# Substitutions in a nanobody modelled against a bacterial cupin

The target was a bacterial protein of the quercetin dioxygenase-like cupin family. Its site combined strands and adjoining loops, presenting aromatic side chains, charged groups and exposed backbone. Every structure described here was predicted, and every judgement of binding was computed from those structures rather than measured.

Target sequence: MKRLVLAAASLLPVFAACAQQAPQAQEQQMRIQRNGSQPSQKGPADWFTGSVRIDPLTIAEDPRFGVASVTFEPGARTAWHTHPLGQTLIVTAGLGWTQCEGEAVVEIRPGDVIWCPPGHRHWHGASPGSAMTHIAIQESLNGKMVEWFEHVPDAVYLAGPAEAR

Starting nanobody sequence: QVQLQESGGGLVQAGGSLRLSCTASGRIKNIFAMGWFRQAPGKEREFVATVIWSDGSTDYADSVKGRFTISRDNAKNTVYLQMNSLKPEDTAVYYCAASSSFYGRIERGYGYWGQGTQVTVSS

Backbone model:
């Protein structure tokens, strides 16, 4: 016996752990994760070429999307991948390269916001001579966030952007 | 697509041990973490343990910490849950789950699920 309508409830249900609404939900407070307070993760070799550091930024109790800061050393980049609900990148430092399959490599710089549409294969990473950091934001669709494919070979990566402006 | 198959469930007396296995197939490179959740009759499914596929770091629900150990064998695409000092309260269907990103204990972040294996701990 639980919530407004079905809270009804006792027992025995469900609502979720007798916890609930309107939540009777658990009380939540503002949370601050201080910069540098959490260990970094090494980017898995199955998903990246070169050295990549991942700093997760999703600290909500029951998040609906993932957020991370991702730092690429010069020459490092993701494998080709897709996101079922798309991906937003926000470049925060350095000089990056990105490509949607079938299009040219594009240079990206701090302050740029990149939208990668659902289902489109793409990659992103640092330029060959400079590191890059971006925030990545992607929603989950039924617990699934990404589909990974093959690594980006040097020949494809080094094709590079057209003349930078 | 990732497919997960559990094995190793069964009946055991309190104080005993069981080892669950879960083998992944299909698009294995999508896996960031694998873990175990369980659902006792009449209760909601709850987190048990998780392991990050690439570096082996682990997390456990407080109710099982010190008694259960999750481990992985990346060569066999398999995770194990070693369950020691079992109690009647551990009786549940145990589900293997996999996530393509880091959600830790949060069920919403696990997009791939096995069929479940029954563990029954008799008093």
């Amino acid at each position: 016996m639980k919530r407004l309508v079905l809270a009804a409830a006792s027992l025995l249900p469900v609502f979720a752990a007798c916890a609930q609404q309107a939540p009777q939900a658990q009380e939540q407070q503002m949370r601050i994760q201080r910069n540098g307070s959490q260990p970094s993760q090494k980017g898995p070799a199955d998903w990246f070429t070169g050295s990549v550091r991942i700093d997760p930024l999703t600290i909500a109790e029951d998040p609906r999307f993932g957020v991370a800061s991702v730092t690429f050393e010069p020459g490092a980049r993701t494998a080709w991948h897709t996101h079922p609900l798309g991906q937003t990148l926000i470049v925060t430092a350095g000089l990056g390269w990105t490509q949607c399959e079938g299009e040219a490599v594009v240079e990206i710089r701090p302050g740029d916001v990149i939208w990668c549409p659902p289902g489109h294969r793409h990659w992103h990473g640092a330029s060959p001579g400079s590191a890059m950091t971006h925030i990545a934001i992607q929603e989950s669709l039924n617990g699934k966030m990404v589909e990974w494919f093959e690594h980006v070979p040097d020949a494809v990566y080094l094709a590079g952007p057209a003349e930078a402006r | 697509q990732v497919q997960l198959q559990e094995s190793g469930g069964g009946l055991v007396q309190a104080g005993g041990s069981l080892r669950l296995s879960c083998t992944a197939s299909g698009r294995i490179k999508n896996i960031f973490a694998m873990g175990w959740f369980r659902q006792a009759p009449g209760k909601e499914r709850e987190f048990v343990a998780t392991v990050i596929w690439s570096d082996g770091s682990t997390d456990y629900a407080d109710s099982v910490k010190g008694r259960f150990t999750i481990s992985r064998d990346n060569a066999k695409n398999t995770v194990y849950l070693q369950m020691n000092s079992l109690k009647p309260e551990d009786t549940a269907v145990y589900y293997c789950a996999a996530s393509s990103s880091f959600y830790g204990r949060i069920e919403r972040g696990y997009g791939y699920w096995g069929q479940g294996t029954q563990v029954t701990v008799s008093s």

Numbering runs sequentially along each chain and follows no antibody scheme. Of the nanobody's three binding loops, CDR1 initially lay against target W47 and E147 to F149, and CDR2 met target P44. CDR3 spanned the target loops at D62 to R64 and G143 to M145. Each mutant was made from the current lead, the best design up to that point, and compared with it. Substituted residues always belonged to the binder.

## 1. R27->L and F32->M

In CDR1, R27 formed a salt bridge with target E147, hydrogen-bonded to the backbone of target W148 and lay against target F149. F32 rested on target W47. By the model, the mutant was far less likely to bind. No reliable pose emerged, but the substitutions removed a complementary charge and an aromatic ring, and either loss may have mattered.

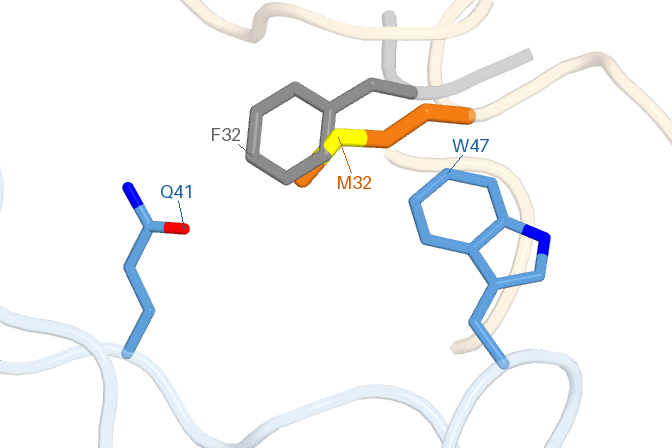
F32->M is shown beside target Q41 and W47, with the old side chain gray, the new one orange and target residues blue. The close-ups each come from a single predicted structure, whose polar contacts are dashed; the text goes by what most predictions agree on, which may be fewer bonds.

## 2. S101->T and Y112->G

Both positions lay in CDR3, where S101 contacted target M145 and Y112 leaned on target K144. Predicted binding became much less likely, and the complex could not be placed with confidence. Glycine left no side chain to cover the lysine, while branched threonine may have crowded the methionine.

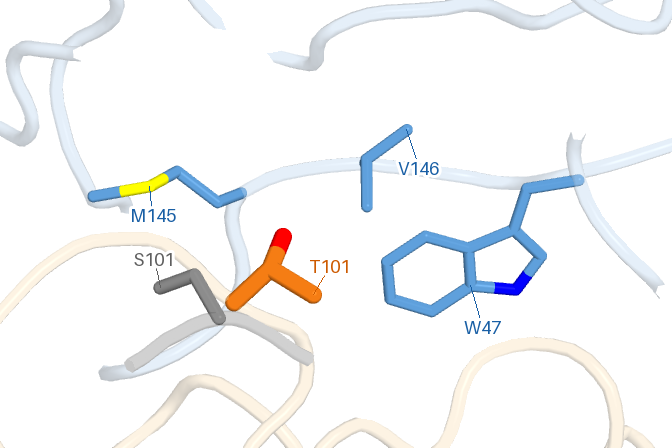
S101->T is overlaid on the earlier pose, near target W47, M145 and V146.

## 3. R27->N and R108->E

R27 paired with target E147, while R108 in CDR3 paired with target D62 and lay against the like-charged target R64. The model rated this mutant less likely to bind. N27 kept the hydrogen bond to the backbone of target W148, but E108 only grazed target P63 and G143. Losing the salt bridges probably outweighed any relief of repulsion from target R64.

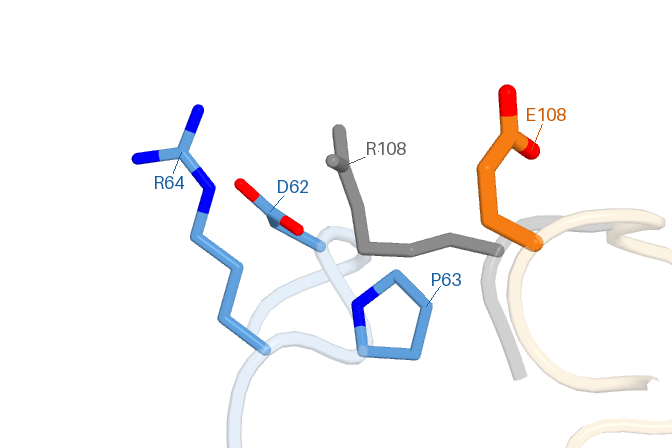
R108->E is shown with target D62, P63 and R64.

## 4. Y103->H and G111->R

Within CDR3, Y103 lightly brushed target G66, and G111 made a backbone-to-backbone hydrogen bond with target G143. The mutant was far less likely to bind in the prediction, which gave no dependable pose. Glycine permits close backbone approach and unusual turns, so arginine may have disturbed that fit, although the histidine's effect could not be separated.

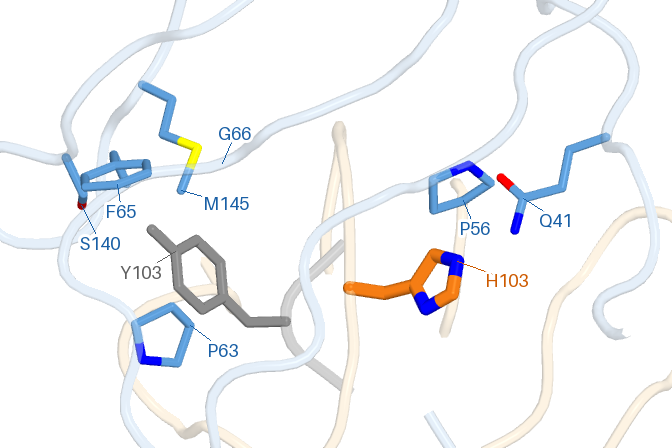
Y103->H appears among target residues including P63, F65, G66 and M145.

## 5. S101->M and G111->W

These substitutions enlarged S101, beside target M145, and G111, bonded to the backbone of target G143. The modelled likelihood of binding fell sharply. Without a trustworthy pose the cause remained uncertain, but bulky side chains plausibly kept CDR3 from settling against this target loop.

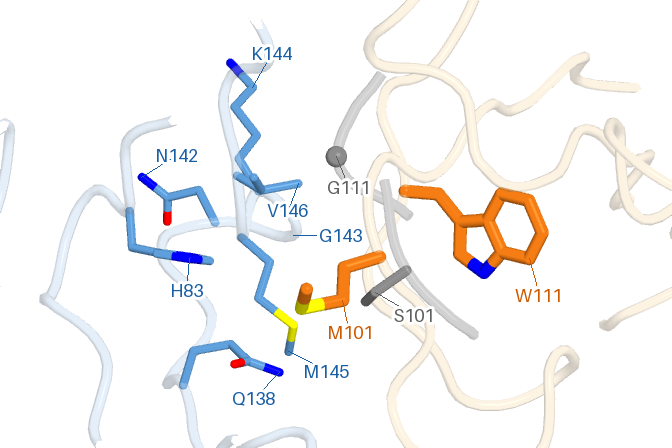
G111->W and S101->M are overlaid on the earlier pose, near target Q138 and N142 to V146.

## 6. Y103->H and Y112->S

Two CDR3 tyrosines were replaced: Y103, in marginal contact with target G66, and Y112, resting on target K144. By the model, binding was much less likely, and no arrangement was convincing. Each position had now been altered in two unfavourable pairs, suggesting that the large rings were useful without showing which mattered more.

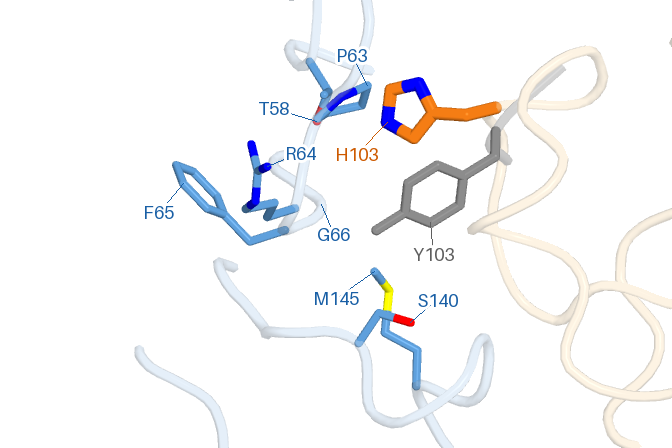
Y103->H is overlaid on the earlier pose, near target T58 and P63 to G66.

## 7. N30->D and G111->E

N30 in CDR1 hydrogen-bonded to target E147 and the backbone of target W148, while G111 met target G143. This more acidic mutant was judged far less likely to bind, and the model found no secure pose. Loss of G111, shared with mutants 4 and 5, was a plausible cause. The starting design remained the current lead.

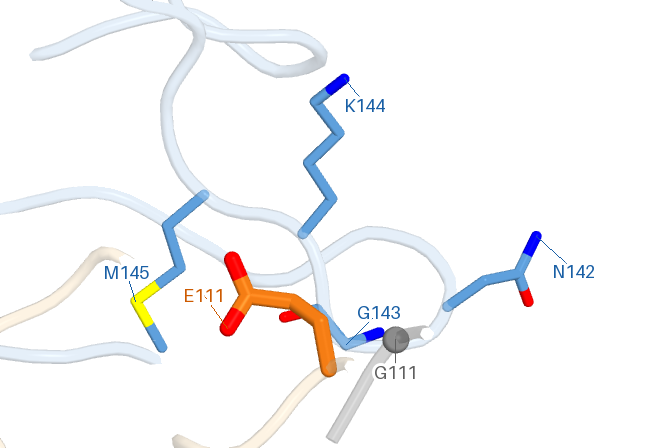
G111->E is shown beside target N142, G143, K144 and M145.

## 8. F32->Y and G109->H

F32 lay on target W47, and G109 in CDR3 scarcely reached target G143. The mutant was more likely to bind, by the model, and became the current lead. Y32 retained the contact with target W47, touched target P44 and hydrogen-bonded to target Q41. H109 formed hydrogen bonds to target S140 and the backbone of target P63. Both substitutions added polar contacts while the aromatic packing survived, so either could have contributed.

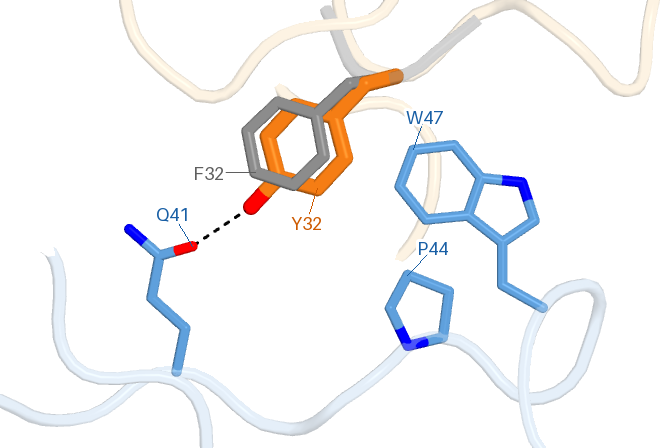
F32->Y is shown with target Q41, P44 and W47.

## 9. N30->D and I52->R

N30 contacted target E147 and bonded to the backbone of target W148, whereas I52 in CDR2 had no consistent partner. Predicted binding became more likely, and both substitutions were carried forward. R52 reached target Q41, and D30 kept the asparagine's contacts while placing a negative charge near target E147. The arginine may have offset that repulsion, though its effect was not isolated. Tolerance of D30 here also pointed towards G111->E as the larger problem in mutant 7.

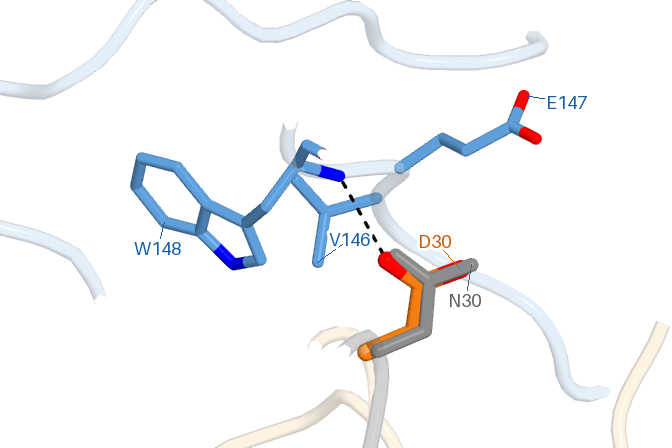
N30->D is shown beside target V146, E147 and W148.

## 10. Y110->F and G111->Q

In CDR3, Y110 skimmed target G143, the residue to which G111 bonded. The model found this mutant far less likely to bind. F110 had no stable contact, and although Q111 bonded to the backbone of target N142 and G143, the pose shifted. Binder R27 and K29 lost their packing against target E147 and W148, respectively. Accommodating a side chain at position 111 may therefore have displaced CDR1.

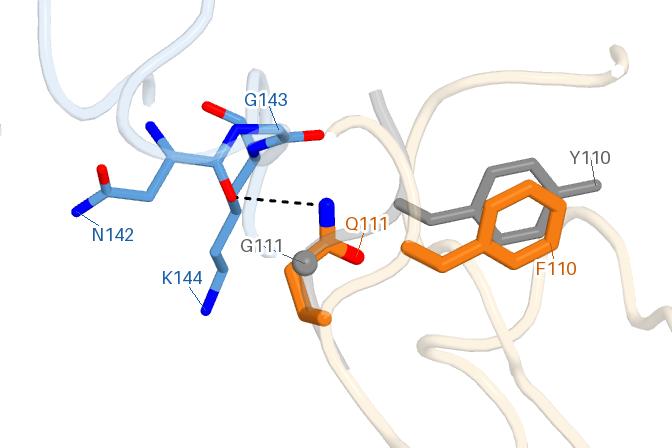
G111->Q and Y110->F are shown with target N142, G143 and K144.

## 11. H109->Q and Y112->K

In the current lead, H109 bonded to target S140 and the backbone of target P63 and lay against target F65. Y112 covered target K144. Binding was much less likely in the model. Q109 made only glancing contacts, K112 held none steadily, and binder F102 moved off target I54 and A68. Glutamine apparently could not reproduce the histidine ring's geometry, and lysine may have been repelled by target K144.

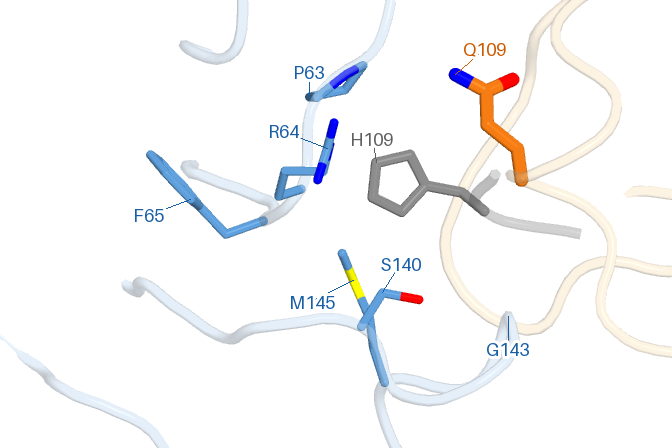
H109->Q appears among target residues including P63, F65 and S140.

## 12. R52->I and S100->D

R52 rested against target Q41, and S100 in CDR3 hydrogen-bonded to the backbone of target M145. The mutant was computed to be less likely to bind. I52 still touched target Q41, and D100 gained contacts along target K144 to V146, but binder R27 and K29 lost packing on target E147 and W148. The local gains may have come at the expense of CDR1, although the reversion at position 52 could also have contributed.

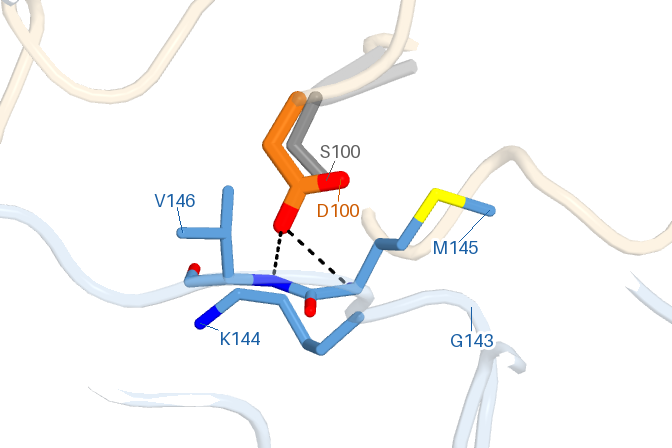
S100->D is shown beside target G143, K144, M145 and V146.

## 13. I31->Y and Y110->Q

I31 in CDR1 made slight contact with target W47, as Y110 did with target G143. By the model, the chance of binding dropped steeply. Y31 remained peripheral, while Q110 bonded to the backbone of target F65 and met target S140 and M145. Elsewhere, binder K29 lost its bond to the backbone of target F149, and binder I106 left target P63. The original residues may have shaped their loops despite having little direct contact.

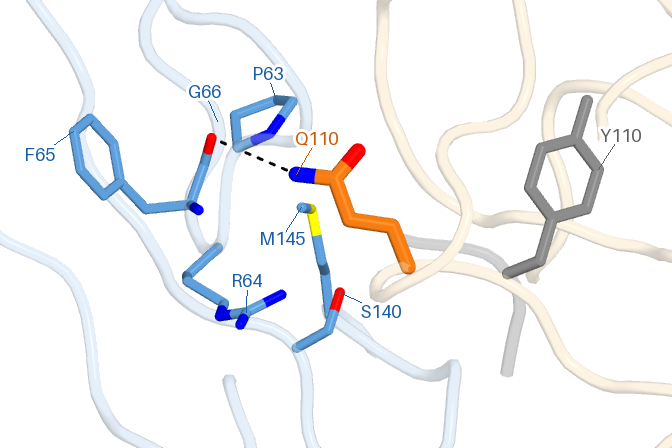
Y110->Q is shown near target F65, S140 and M145, with the old binder overlaid on the new pose.

## 14. Y32->Q and Y103->S

Y32 bonded to target Q41 and rested on target W47. Y103, more engaged than at the start, lay against target T58 and G66 and hydrogen-bonded to target T58 and the backbone of target V67. This mutant was far less likely to bind, according to the model. Q32 kept target W47 but lost the bond to target Q41, and S103 hardly reached target T58. Polarity alone seemed insufficient without tyrosine's reach and ring surface.

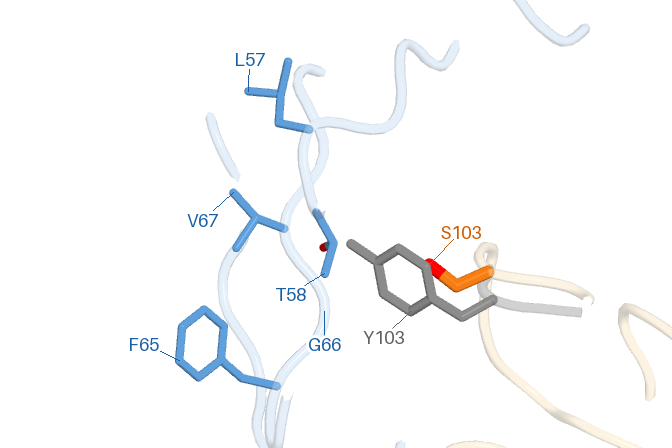
Y103->S appears among target residues including T58, G66 and V67.

## 15. D30->N and E107->I

D30 sat against the like-charged target E147 and bonded to the backbone of target W148. E107 in CDR3 had no persistent target contact. The model judged the mutant more likely to bind, making it the current lead. The restored N30 kept the packing and hydrogen bond without the charge, which probably eased repulsion. I107 also lacked a steady partner, so contacts did not explain any part it played.

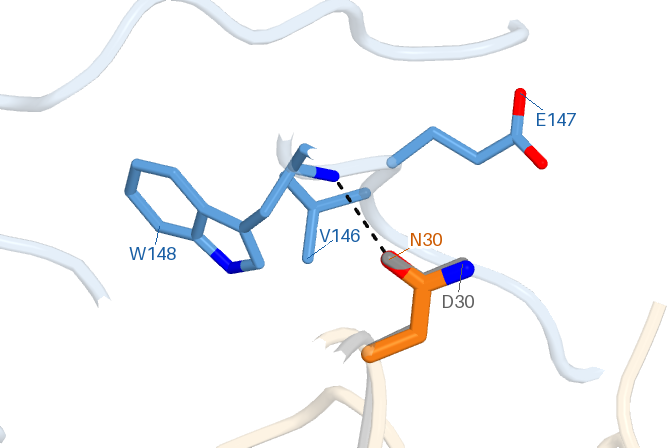
D30->N is shown beside target V146, E147 and W148.

## 16. Y32->P and Y103->N

Y32 again engaged target Q41 and W47, and Y103 engaged target T58, G66 and V67. Modelled binding was much less likely. P32 retained only target W47, N103 merely brushed target T58, and binder K29 lost contacts with target W148 and F149. As in mutant 14, shorter side chains apparently could not span the gaps, and proline may also have distorted CDR1.

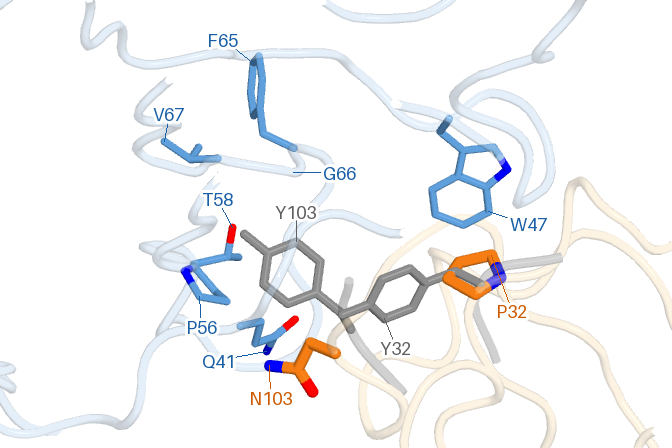
Y103->N and Y32->P appear with target residues including Q41, W47, T58 and V67.

## 17. S100->Y and Y110->H

S100 bonded to the backbone of target M145, while Y110 lay at the fringe of target N142 and G143. The mutant was predicted to be far less likely to bind, and its pose was unresolved. Tyrosine may have been too large for the serine's place against the backbone, and replacing Y110 may again have unsettled CDR3.

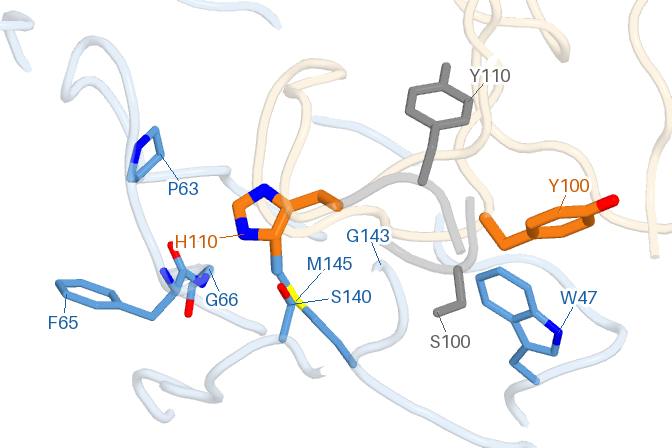
S100->Y and Y110->H appear with target residues including W47, S140, G143 and M145.

## 18. Y32->H and S101->E

Y32 linked target Q41 and W47, and S101 adjoined target M145. By the model, this mutant was much less likely to bind. H32 stayed on target W47 without bonding to target Q41, while E101 gained a hydrogen bond to target Q138. Binder R52 and S54 lost target Q41 and P44, and binder F102 left target I54. The new bond seemingly could not compensate for this wider rearrangement.

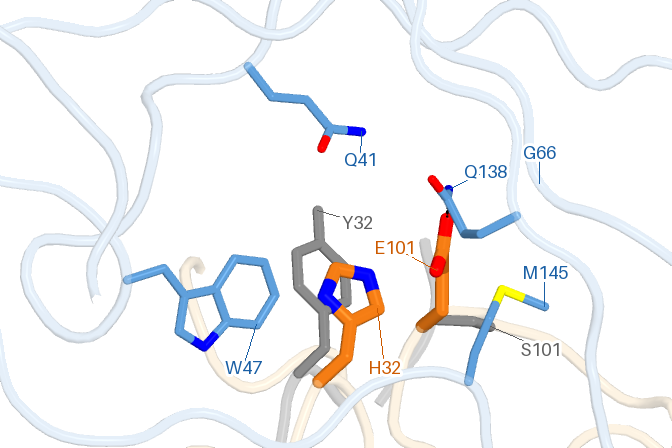
S101->E and Y32->H are shown with target Q41, W47, G66, Q138 and M145.

## The resulting design and the preferences of the site

Mutant 15 was the best design overall and, by the model, far more likely to bind than the starting nanobody. It carried F32->Y, I52->R, E107->I and G109->H, with position 30 returned to asparagine.

Final sequence: QVQLQESGGGLVQAGGSLRLSCTASGRIKNIYAMGWFRQAPGKEREFVATVRWSDGSTDYADSVKGRFTISRDNAKNTVYLQMNSLKPEDTAVYYCAASSSFYGRIIRHYGYWGQGTQVTVSS

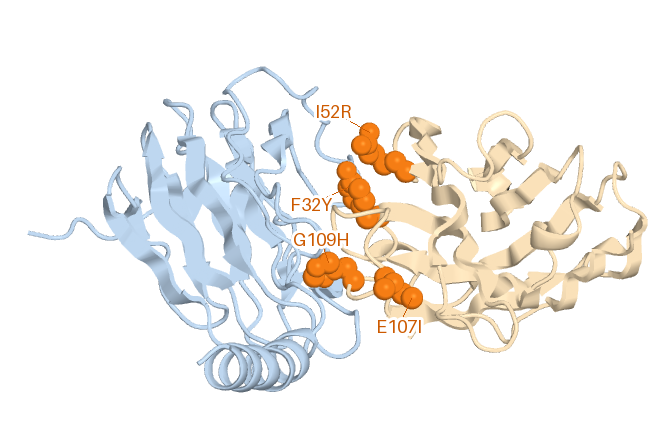
The final complex is shown with the target pale blue, the binder pale orange and side chains differing from the start as orange spheres.

Because substitutions came in pairs, preferences at single positions remained inferences. In CDR1, the predictions favoured a positive R27 and a neutral N30 beside target E147, with binder K29 holding the backbone of target W47 and F149. Tyrosine suited position 32, offering a ring to target W47 and a hydroxyl to target Q41, which binder R52 also contacted.

In CDR3, they favoured small residues along target G143 to M145, namely binder S100, S101 and G111. Rings served the surrounding surface: binder F102 on target I54 and A68, Y103 at target T58 and V67, H109 between target P63 and S140, and Y112 on target K144. Binder R108 supplied a positive charge for target D62.

The predictions disfavoured enlarging the small CDR3 residues, removing the salt bridges, or replacing the tyrosines at positions 32, 103, 110 and 112. New local contacts tended to accompany better predicted binding only when the rest of the interface stayed in place.